# Mutating a helical minibinder against lumazine synthase

Our target was 6,7-dimethyl-8-ribityllumazine synthase from Pseudomonadota: MGRYAQIFEFEPNEDGKGLRIGIVMSRFNIDICEGLLSSCKASLVKHGVGLEDIRIATVSGALEIPLTLKKMAESGKYDALIALGSVVRGDTYHFEVVSNESASGIMRVGLDTGVPIANAILTTDTEHQATARMSEKGSEAGRVAIEMVRLLQAL

We started from this 63-residue minibinder: MIDEDYAEVLFERFFHILKLFFKMLRELEEKGKEPTEEEYQEVFDIFMMNLEKLLKDFEEFLQ

Predicted structure:
């Protein structure tokens, strides 16, 4: 019985034991991305994912993430994937292009392959905004990846 | 039970938070003008936001 009386709920399941996690991280704004990674890794370990079951690939920027995720998803080696990045608004339309196309590409990979992908590519107006959010968003990405695997297994 | 891997990743988070705090301070000093009290306060607030989340995780781990 879930939180909604008289309705069955697939309750959130954050048990990461035995899960194989692939991470693709942008090297752009690397210090913030490593902050995301440190929080994400901590979240995964807290919920039972073994460090030996986490693999990471780094890429130049957020636009390189969807193709890398597609290769990982198609490999059959991962139960869930995680995208980490930080895109900070500049003076040009480039910010909107990178932000929208990376998110759209990641969504497409997940839908096409059935492998859940947690997207923690930060899109902010300033580096300070990204730094302020890195701990929460990194941790959330780890939890979302686990919850989605367990939900999809239960459906 | 004590999870040494989790303890290590929590300490890695701490050092990354510190690294970014000092990076933000250096960037303020390198702007070519005296940083305002408000600018220093913003950097401190961001540092404390990240540290508070980490300390909650340490508190849970130690229970």
């Amino acid at each position: 019985m879930g939180r909604y009386a008289q309705i069955f709920e697939f309750e959130p399941n954050e048990d990461g034991k035995g899960l194989r996690i692939g991470i693709v991280m942008s090297r752009f704004n690397i210090d913030i991305c490593e902050g995301l990674l440190s929080s994400c890794k901590a979240s995964l370990v807290k919920h039972g994912v073994g460090l030996e079951d986490i693999r990471i690939a780094t890429v130049s920027g957020a636009l390189e993430i969807p193709l890398t995720l597609k290769k990982m998803a198609e490999s059959g080696k991962y139960d869930a994937l995680i995208a980490l990045g930080s895109v900070v608004r500049g003076d040009t339309y480039h910010f909107e292009v990178v932000s929208n196309e990376s998110a759209s590409g990641i969504m497409r990979v997940g839908l096409d392959t059935g492998v859940p992908i947690a997207n923690a590519i930060l899109t902010t107006d300033t580096e300070h905004q990204a730094t302020a959010r890195m701990s929460e968003k990194g941790s959330e990405a780890g939890r979302v990846a686990i919850e989605m695997v367990r939900l999809l297994q239960a459906l | 039970m004590i999870d040494e891997d989790y303890a290590e990743v929590l300490f890695e988070r701490f050092f990354h938070i510190l690294k970014l705090f000092f990076k933000m301070l250096r960037e303020l000093e390198e702007k070519g003008k005296e940083p305002t009290e408000e600018e220093y306060q913003e950097v401190f607030d961001i540092f404390m936001m990240n540290l508070e989340k980490l300390l909650k995780d340490f508190e849970e781990f130690l229970q």

All structures and binding effects here were predicted, and none were measured.

The site was mostly helical. The binder's first helix ran along the target from Asp31 to Leu51 and also reached target Glu127, His128, Thr131 and Met134. Its second helix followed the target from His128 to Glu136 and ended near target Lys46. Each mutant was made from, and compared with, the best design so far, called the parent.

## Glu60 to Trp

Changing binder Glu60 to Trp left predicted affinity about the same. A salt bridge to target Lys46 gave way to packing against that lysine, perhaps an even trade. The parent stayed.

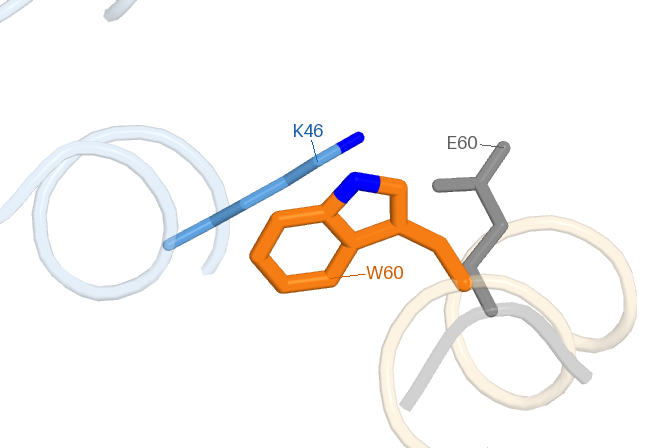
Binder Glu60 to Trp beside target Lys46, with the old side chain gray, the new one orange and the target blue. Only one of the repeated predictions is pictured each time, with dashes for its possible hydrogen bonds; only those that persist from model to model count as bonds in the text.

## Asp5 to Glu

Binder Asp5 to Glu made little predicted difference and was not kept. Either acid rested against target Leu51, although the longer one also approached the like charge of target Glu52.

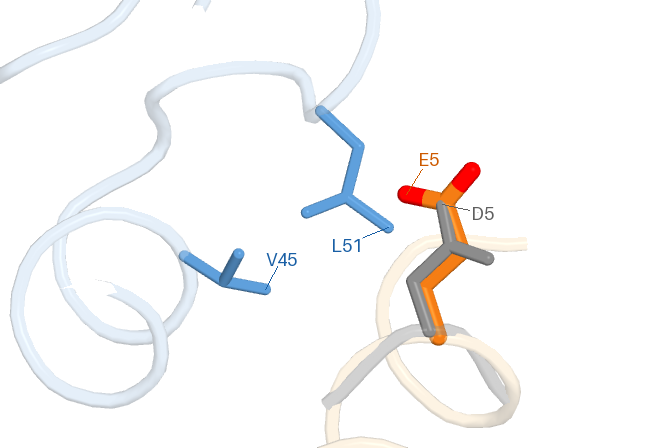
Binder Asp5 to Glu, with target Val45 and Leu51.

## Asp3 to Glu and Asn50 to Val

Together, binder Asp3 to Glu and Asn50 to Val were predicted to destabilize the complex. Position 3 had no lasting target contact either way. Asn50 had hydrogen-bonded to target Ser135 and the backbone of target Thr131, whereas valine, with no polar side-chain atoms, only grazed that patch. Those lost bonds were the likelier cause.

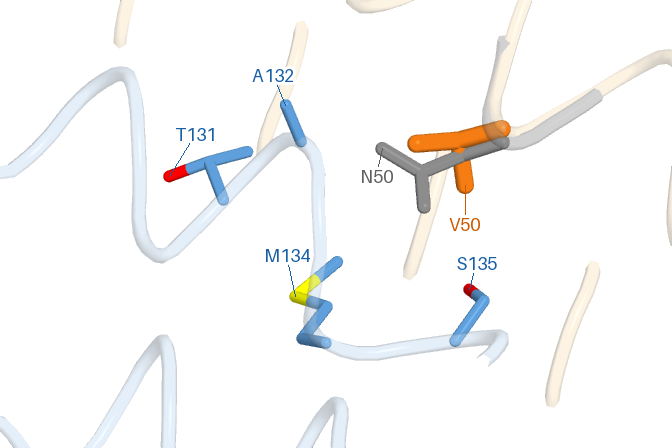
Binder Asn50 to Val, with target Thr131, Ala132, Met134 and Ser135.

## Ile17 to Phe and Leu20 to Val

Predicted affinity decreased sharply with binder Ile17 to Phe and Leu20 to Val. Phenylalanine made fuller contact with target Met134, but valine gave up most of leucine's packing against target Asp31, Thr131 and Met134. Binder Asn50 also lost its hydrogen bond to target Ser135. Valine may have been too short, though the bulky ring could also have disturbed the fit.

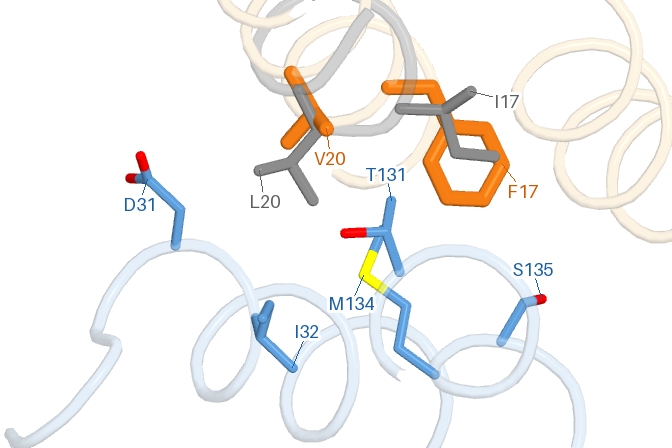
Binder Ile17 to Phe and Leu20 to Val, with target Asp31, Ile32, Thr131, Met134 and Ser135.

## Met24 to Gln

On its own, binder Met24 to Gln decreased predicted affinity. Methionine had nestled against target His128 and Thr131, which glutamine hardly reached. Since the two side chains have similar lengths, this spot probably preferred a nonpolar group to an amide.

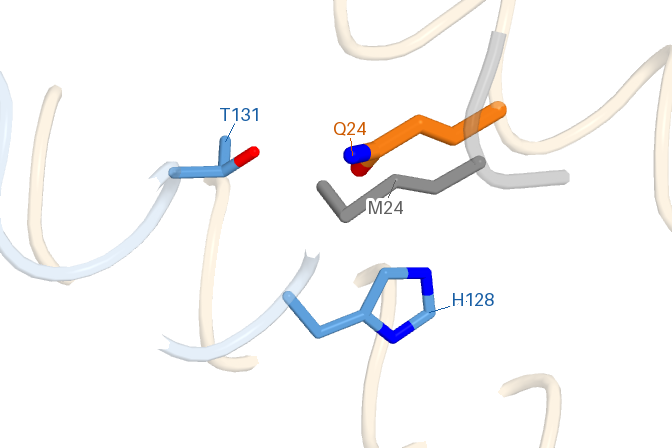
Binder Met24 to Gln, with target His128 and Thr131.

## Arg13 to Asn and Ile46 to Thr

The mutant with binder Arg13 to Asn and Ile46 to Thr roughly matched the parent in predicted affinity and was set aside. Arginine had stretched across target Ser38, Ser39 and Ala42, while asparagine concentrated on Ser38 and hydrogen-bonded to it. Threonine kept contact with target Thr131 and Ala132 but not His128. Gains and losses may have cancelled.

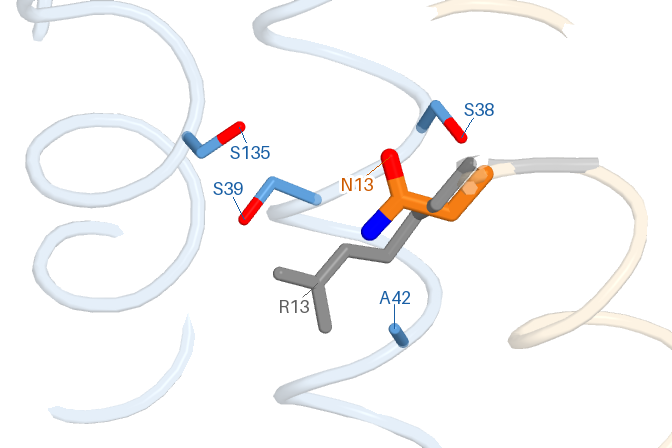
Binder Arg13 to Asn, with target Ser38, Ser39, Ala42 and Ser135.

## Lys23 to Tyr and Met49 to Trp

Binder Lys23 to Tyr with Met49 to Trp was predicted to destabilize the complex. Tyrosine replaced a salt bridge to target Glu127 with a hydrogen bond and lost contact with target Asp31. Tryptophan exchanged packing against target Ala132 for a hydrogen bond to its backbone. The new bonds apparently did not repay the losses, but neither mutation was tested alone.

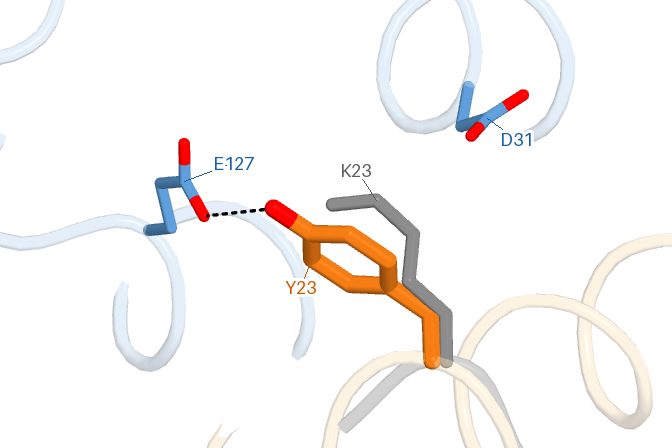
Binder Lys23 to Tyr, with target Asp31 and Glu127.

## His16 to Gln and Lys53 to Val

Predicted affinity held steady with binder His16 to Gln and Lys53 to Val, so the parent remained. Position 16 shifted from target Glu34 to Ser38, and position 53 from target Glu136 to Ser135. Finding new partners may have offset losing the old ones.

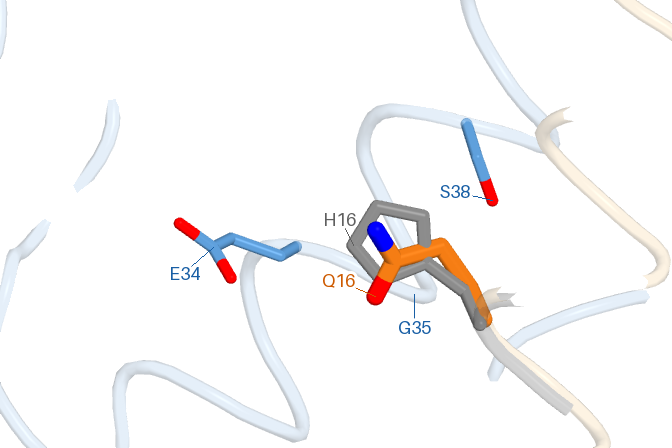
Binder His16 to Gln, with target Glu34, Gly35 and Ser38.

## Glu42 to His and Glu60 to Phe

Combining binder Glu42 to His and Glu60 to Phe decreased predicted affinity. Histidine preserved the hydrogen bond and packing with target His128, while phenylalanine lay against target Lys46 without the salt bridge. Tryptophan at position 60 had been tolerated, so suspicion fell on position 42, where an acid may have suited the target histidine better.

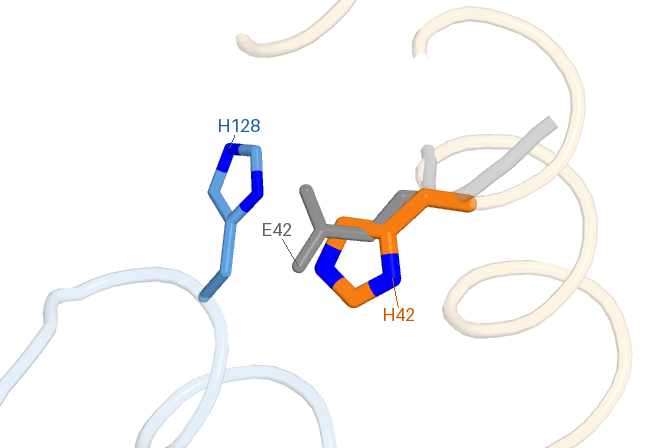
Binder Glu42 to His, with target His128.

## Val9 to Glu and Arg13 to Glu

Binder Val9 to Glu and Arg13 to Glu were predicted to leave the complex about as stable as before. Glu9 added a salt bridge to target Lys41, and Glu13 hydrogen-bonded to target Ser39 while losing contact with Ala42. Salt bridges to target Glu34 and Glu127 disappeared elsewhere, possibly offsetting the gains. The pair was not kept.

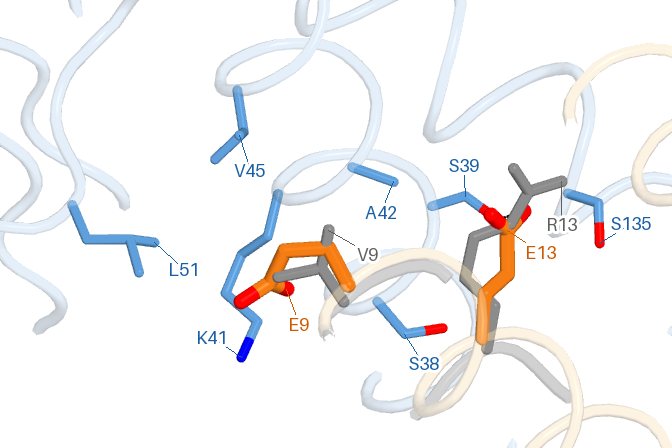
Binder Val9 to Glu and Arg13 to Glu, with target residues including Ser38, Ser39, Lys41 and Ala42.

## Asp5 to Leu and Glu42 to Ile

With binder Asp5 to Leu and Glu42 to Ile, predicted affinity decreased. Leucine reached target Val45 as well as Leu51, but isoleucine lost the hydrogen bond to target His128 and only brushed it. This again suggested that Glu42 mattered, although binder Asp57 also lost its salt bridge to target Lys46.

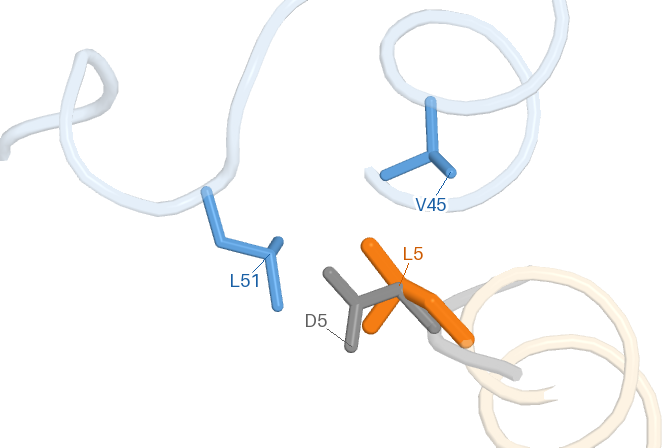
Binder Asp5 to Leu, with target Val45 and Leu51.

## Glu27 to Val and Val43 to Lys

Binder Glu27 to Val plus Val43 to Lys was predicted to destabilize the complex greatly. Valine removed a like charge near target Glu127, and lysine gained a hydrogen bond to target His128, so the direct contacts did not explain the result. Binder Met24 lost its contact with that histidine, hinting that lysine had intruded on useful packing.

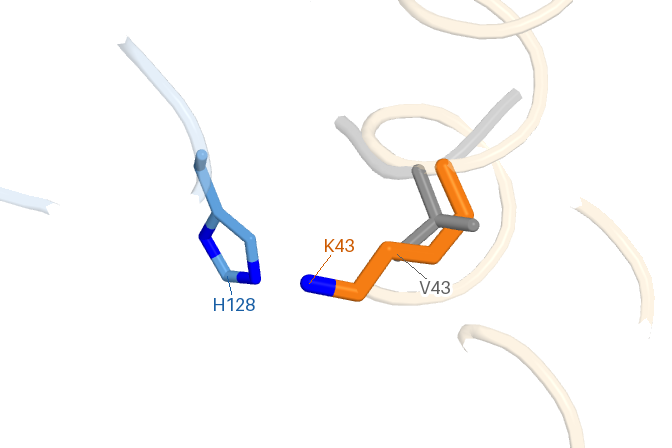
Binder Val43 to Lys, with target His128.

## Arg13 to Glu and Lys53 to Thr

Predicted affinity increased with binder Arg13 to Glu and Lys53 to Thr, and this mutant replaced the starting design as parent. Glu13 hydrogen-bonded to target Ser39, and Thr53 sat against target Ser135 instead of Glu136. Smaller polar side chains may have fitted these serines better. Yet Glu13 had made the same bond alongside Glu9 without a net gain, so neither mutation could take sole credit.

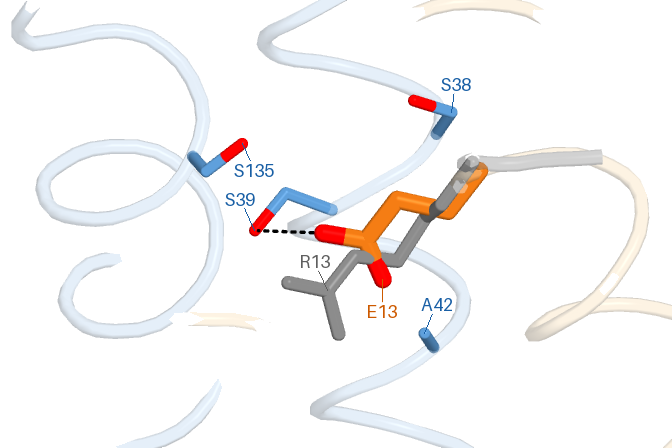
Binder Arg13 to Glu, with target Ser38, Ser39, Ala42 and Ser135.

## Phe61 to Tyr

The single binder mutation Phe61 to Tyr was predicted to stabilize the complex and was carried forward. Both rings lay against target Lys46, and binder Lys19 lost its salt bridge to target Asp31. A hydroxyl might have suited the charged surroundings, but the contacts offered no clear explanation.

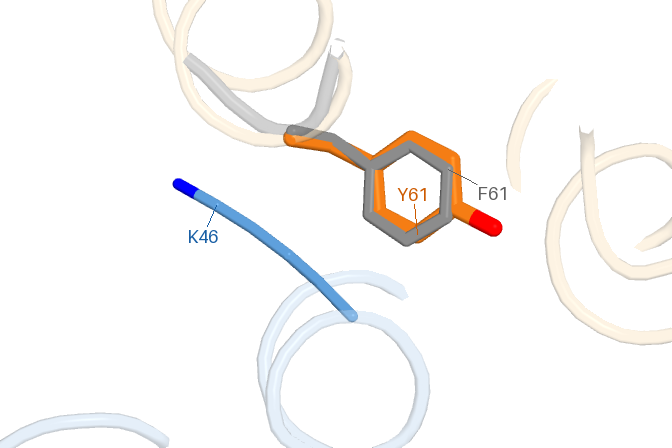
Binder Phe61 to Tyr, with target Lys46.

## Ala7 to Ile and Leu20 to Met

Binder Ala7 to Ile and Leu20 to Met increased predicted affinity, and both entered the parent. Neither residue at position 7 held a target contact. Met20 kept leucine's contacts with target Asp31 and Met134 and recovered Thr131, which the parent had lost. Nearby, binder His16 reached target Met134, and binder Lys19 and Met24 regained target Asp31 and His128, respectively. Methionine's flexible reach plausibly helped, though an indirect contribution from Ile7 remained possible.

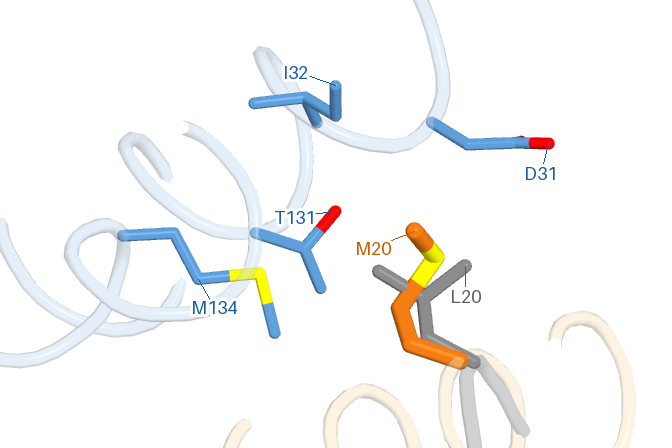
Binder Leu20 to Met, with target Asp31, Ile32, Thr131 and Met134.

## Glu13 to Asp

Shortening binder Glu13 to Asp left predicted affinity essentially unchanged, so glutamate stayed. Aspartate hydrogen-bonded to target Ser38 and the backbone of Ser39, apparently a fair substitute for glutamate's bond to the Ser39 side chain.

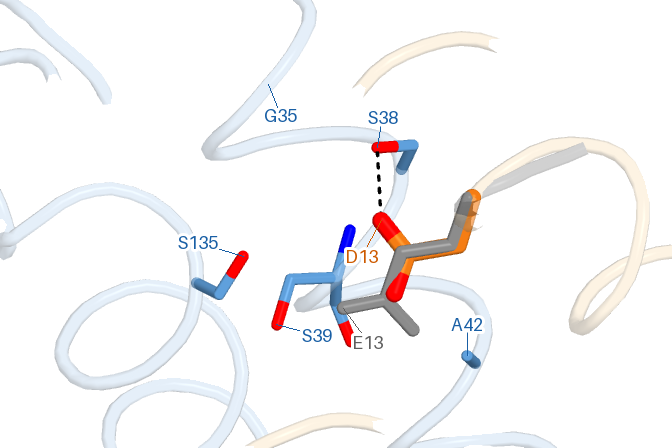
Binder Glu13 to Asp, with target Gly35, Ser38, Ser39, Ala42 and Ser135.

## What the predictions favored

The best design overall had this sequence: MIDEDYIEVLFEEFFHILKMFFKMLRELEEKGKEPTEEEYQEVFDIFMMNLETLLKDFEEYLQ

It carried Ala7 to Ile, Arg13 to Glu, Leu20 to Met, Lys53 to Thr and Phe61 to Tyr, and its predicted affinity was far above that of the start. Its interface was modelled with confidence.

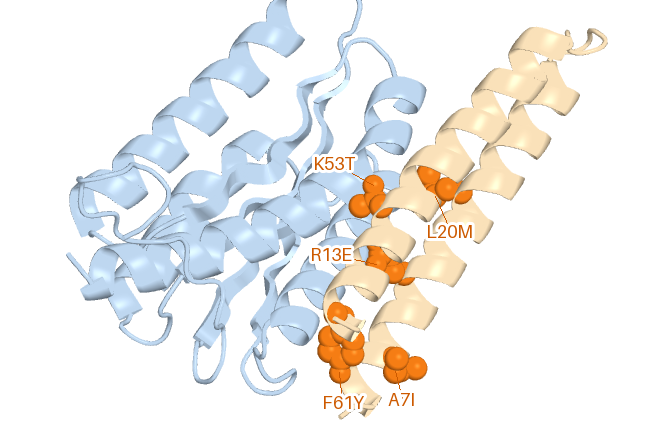
The final complex, with the target pale blue, the binder pale orange and side chains that differ from the start as orange spheres.

So what did this target want? Around target His128, Thr131 and Met134, the predictions favored long nonpolar side chains, with methionine at binder positions 20 and 24. Beside them, they favored polar partners: binder Glu42 for target His128, and binder Asn50 for target Thr131 and Ser135. Of these four positions, only 24 was tested alone.

Further along, the favored binder paired an acid at position 13, facing target Ser38 and Ser39, with threonine at 53. It also placed tyrosine at 61 against target Lys46, while binder positions 5 and 60 tolerated some change.

The predictions argued against glutamine at binder position 24 and, on the evidence of paired mutations, against valine at 20 or 50, lysine at 43, large aromatics at 23 and 49, and losing the acid at 42. An extra hydrogen bond was no guarantee of higher predicted affinity, especially when existing packing was lost.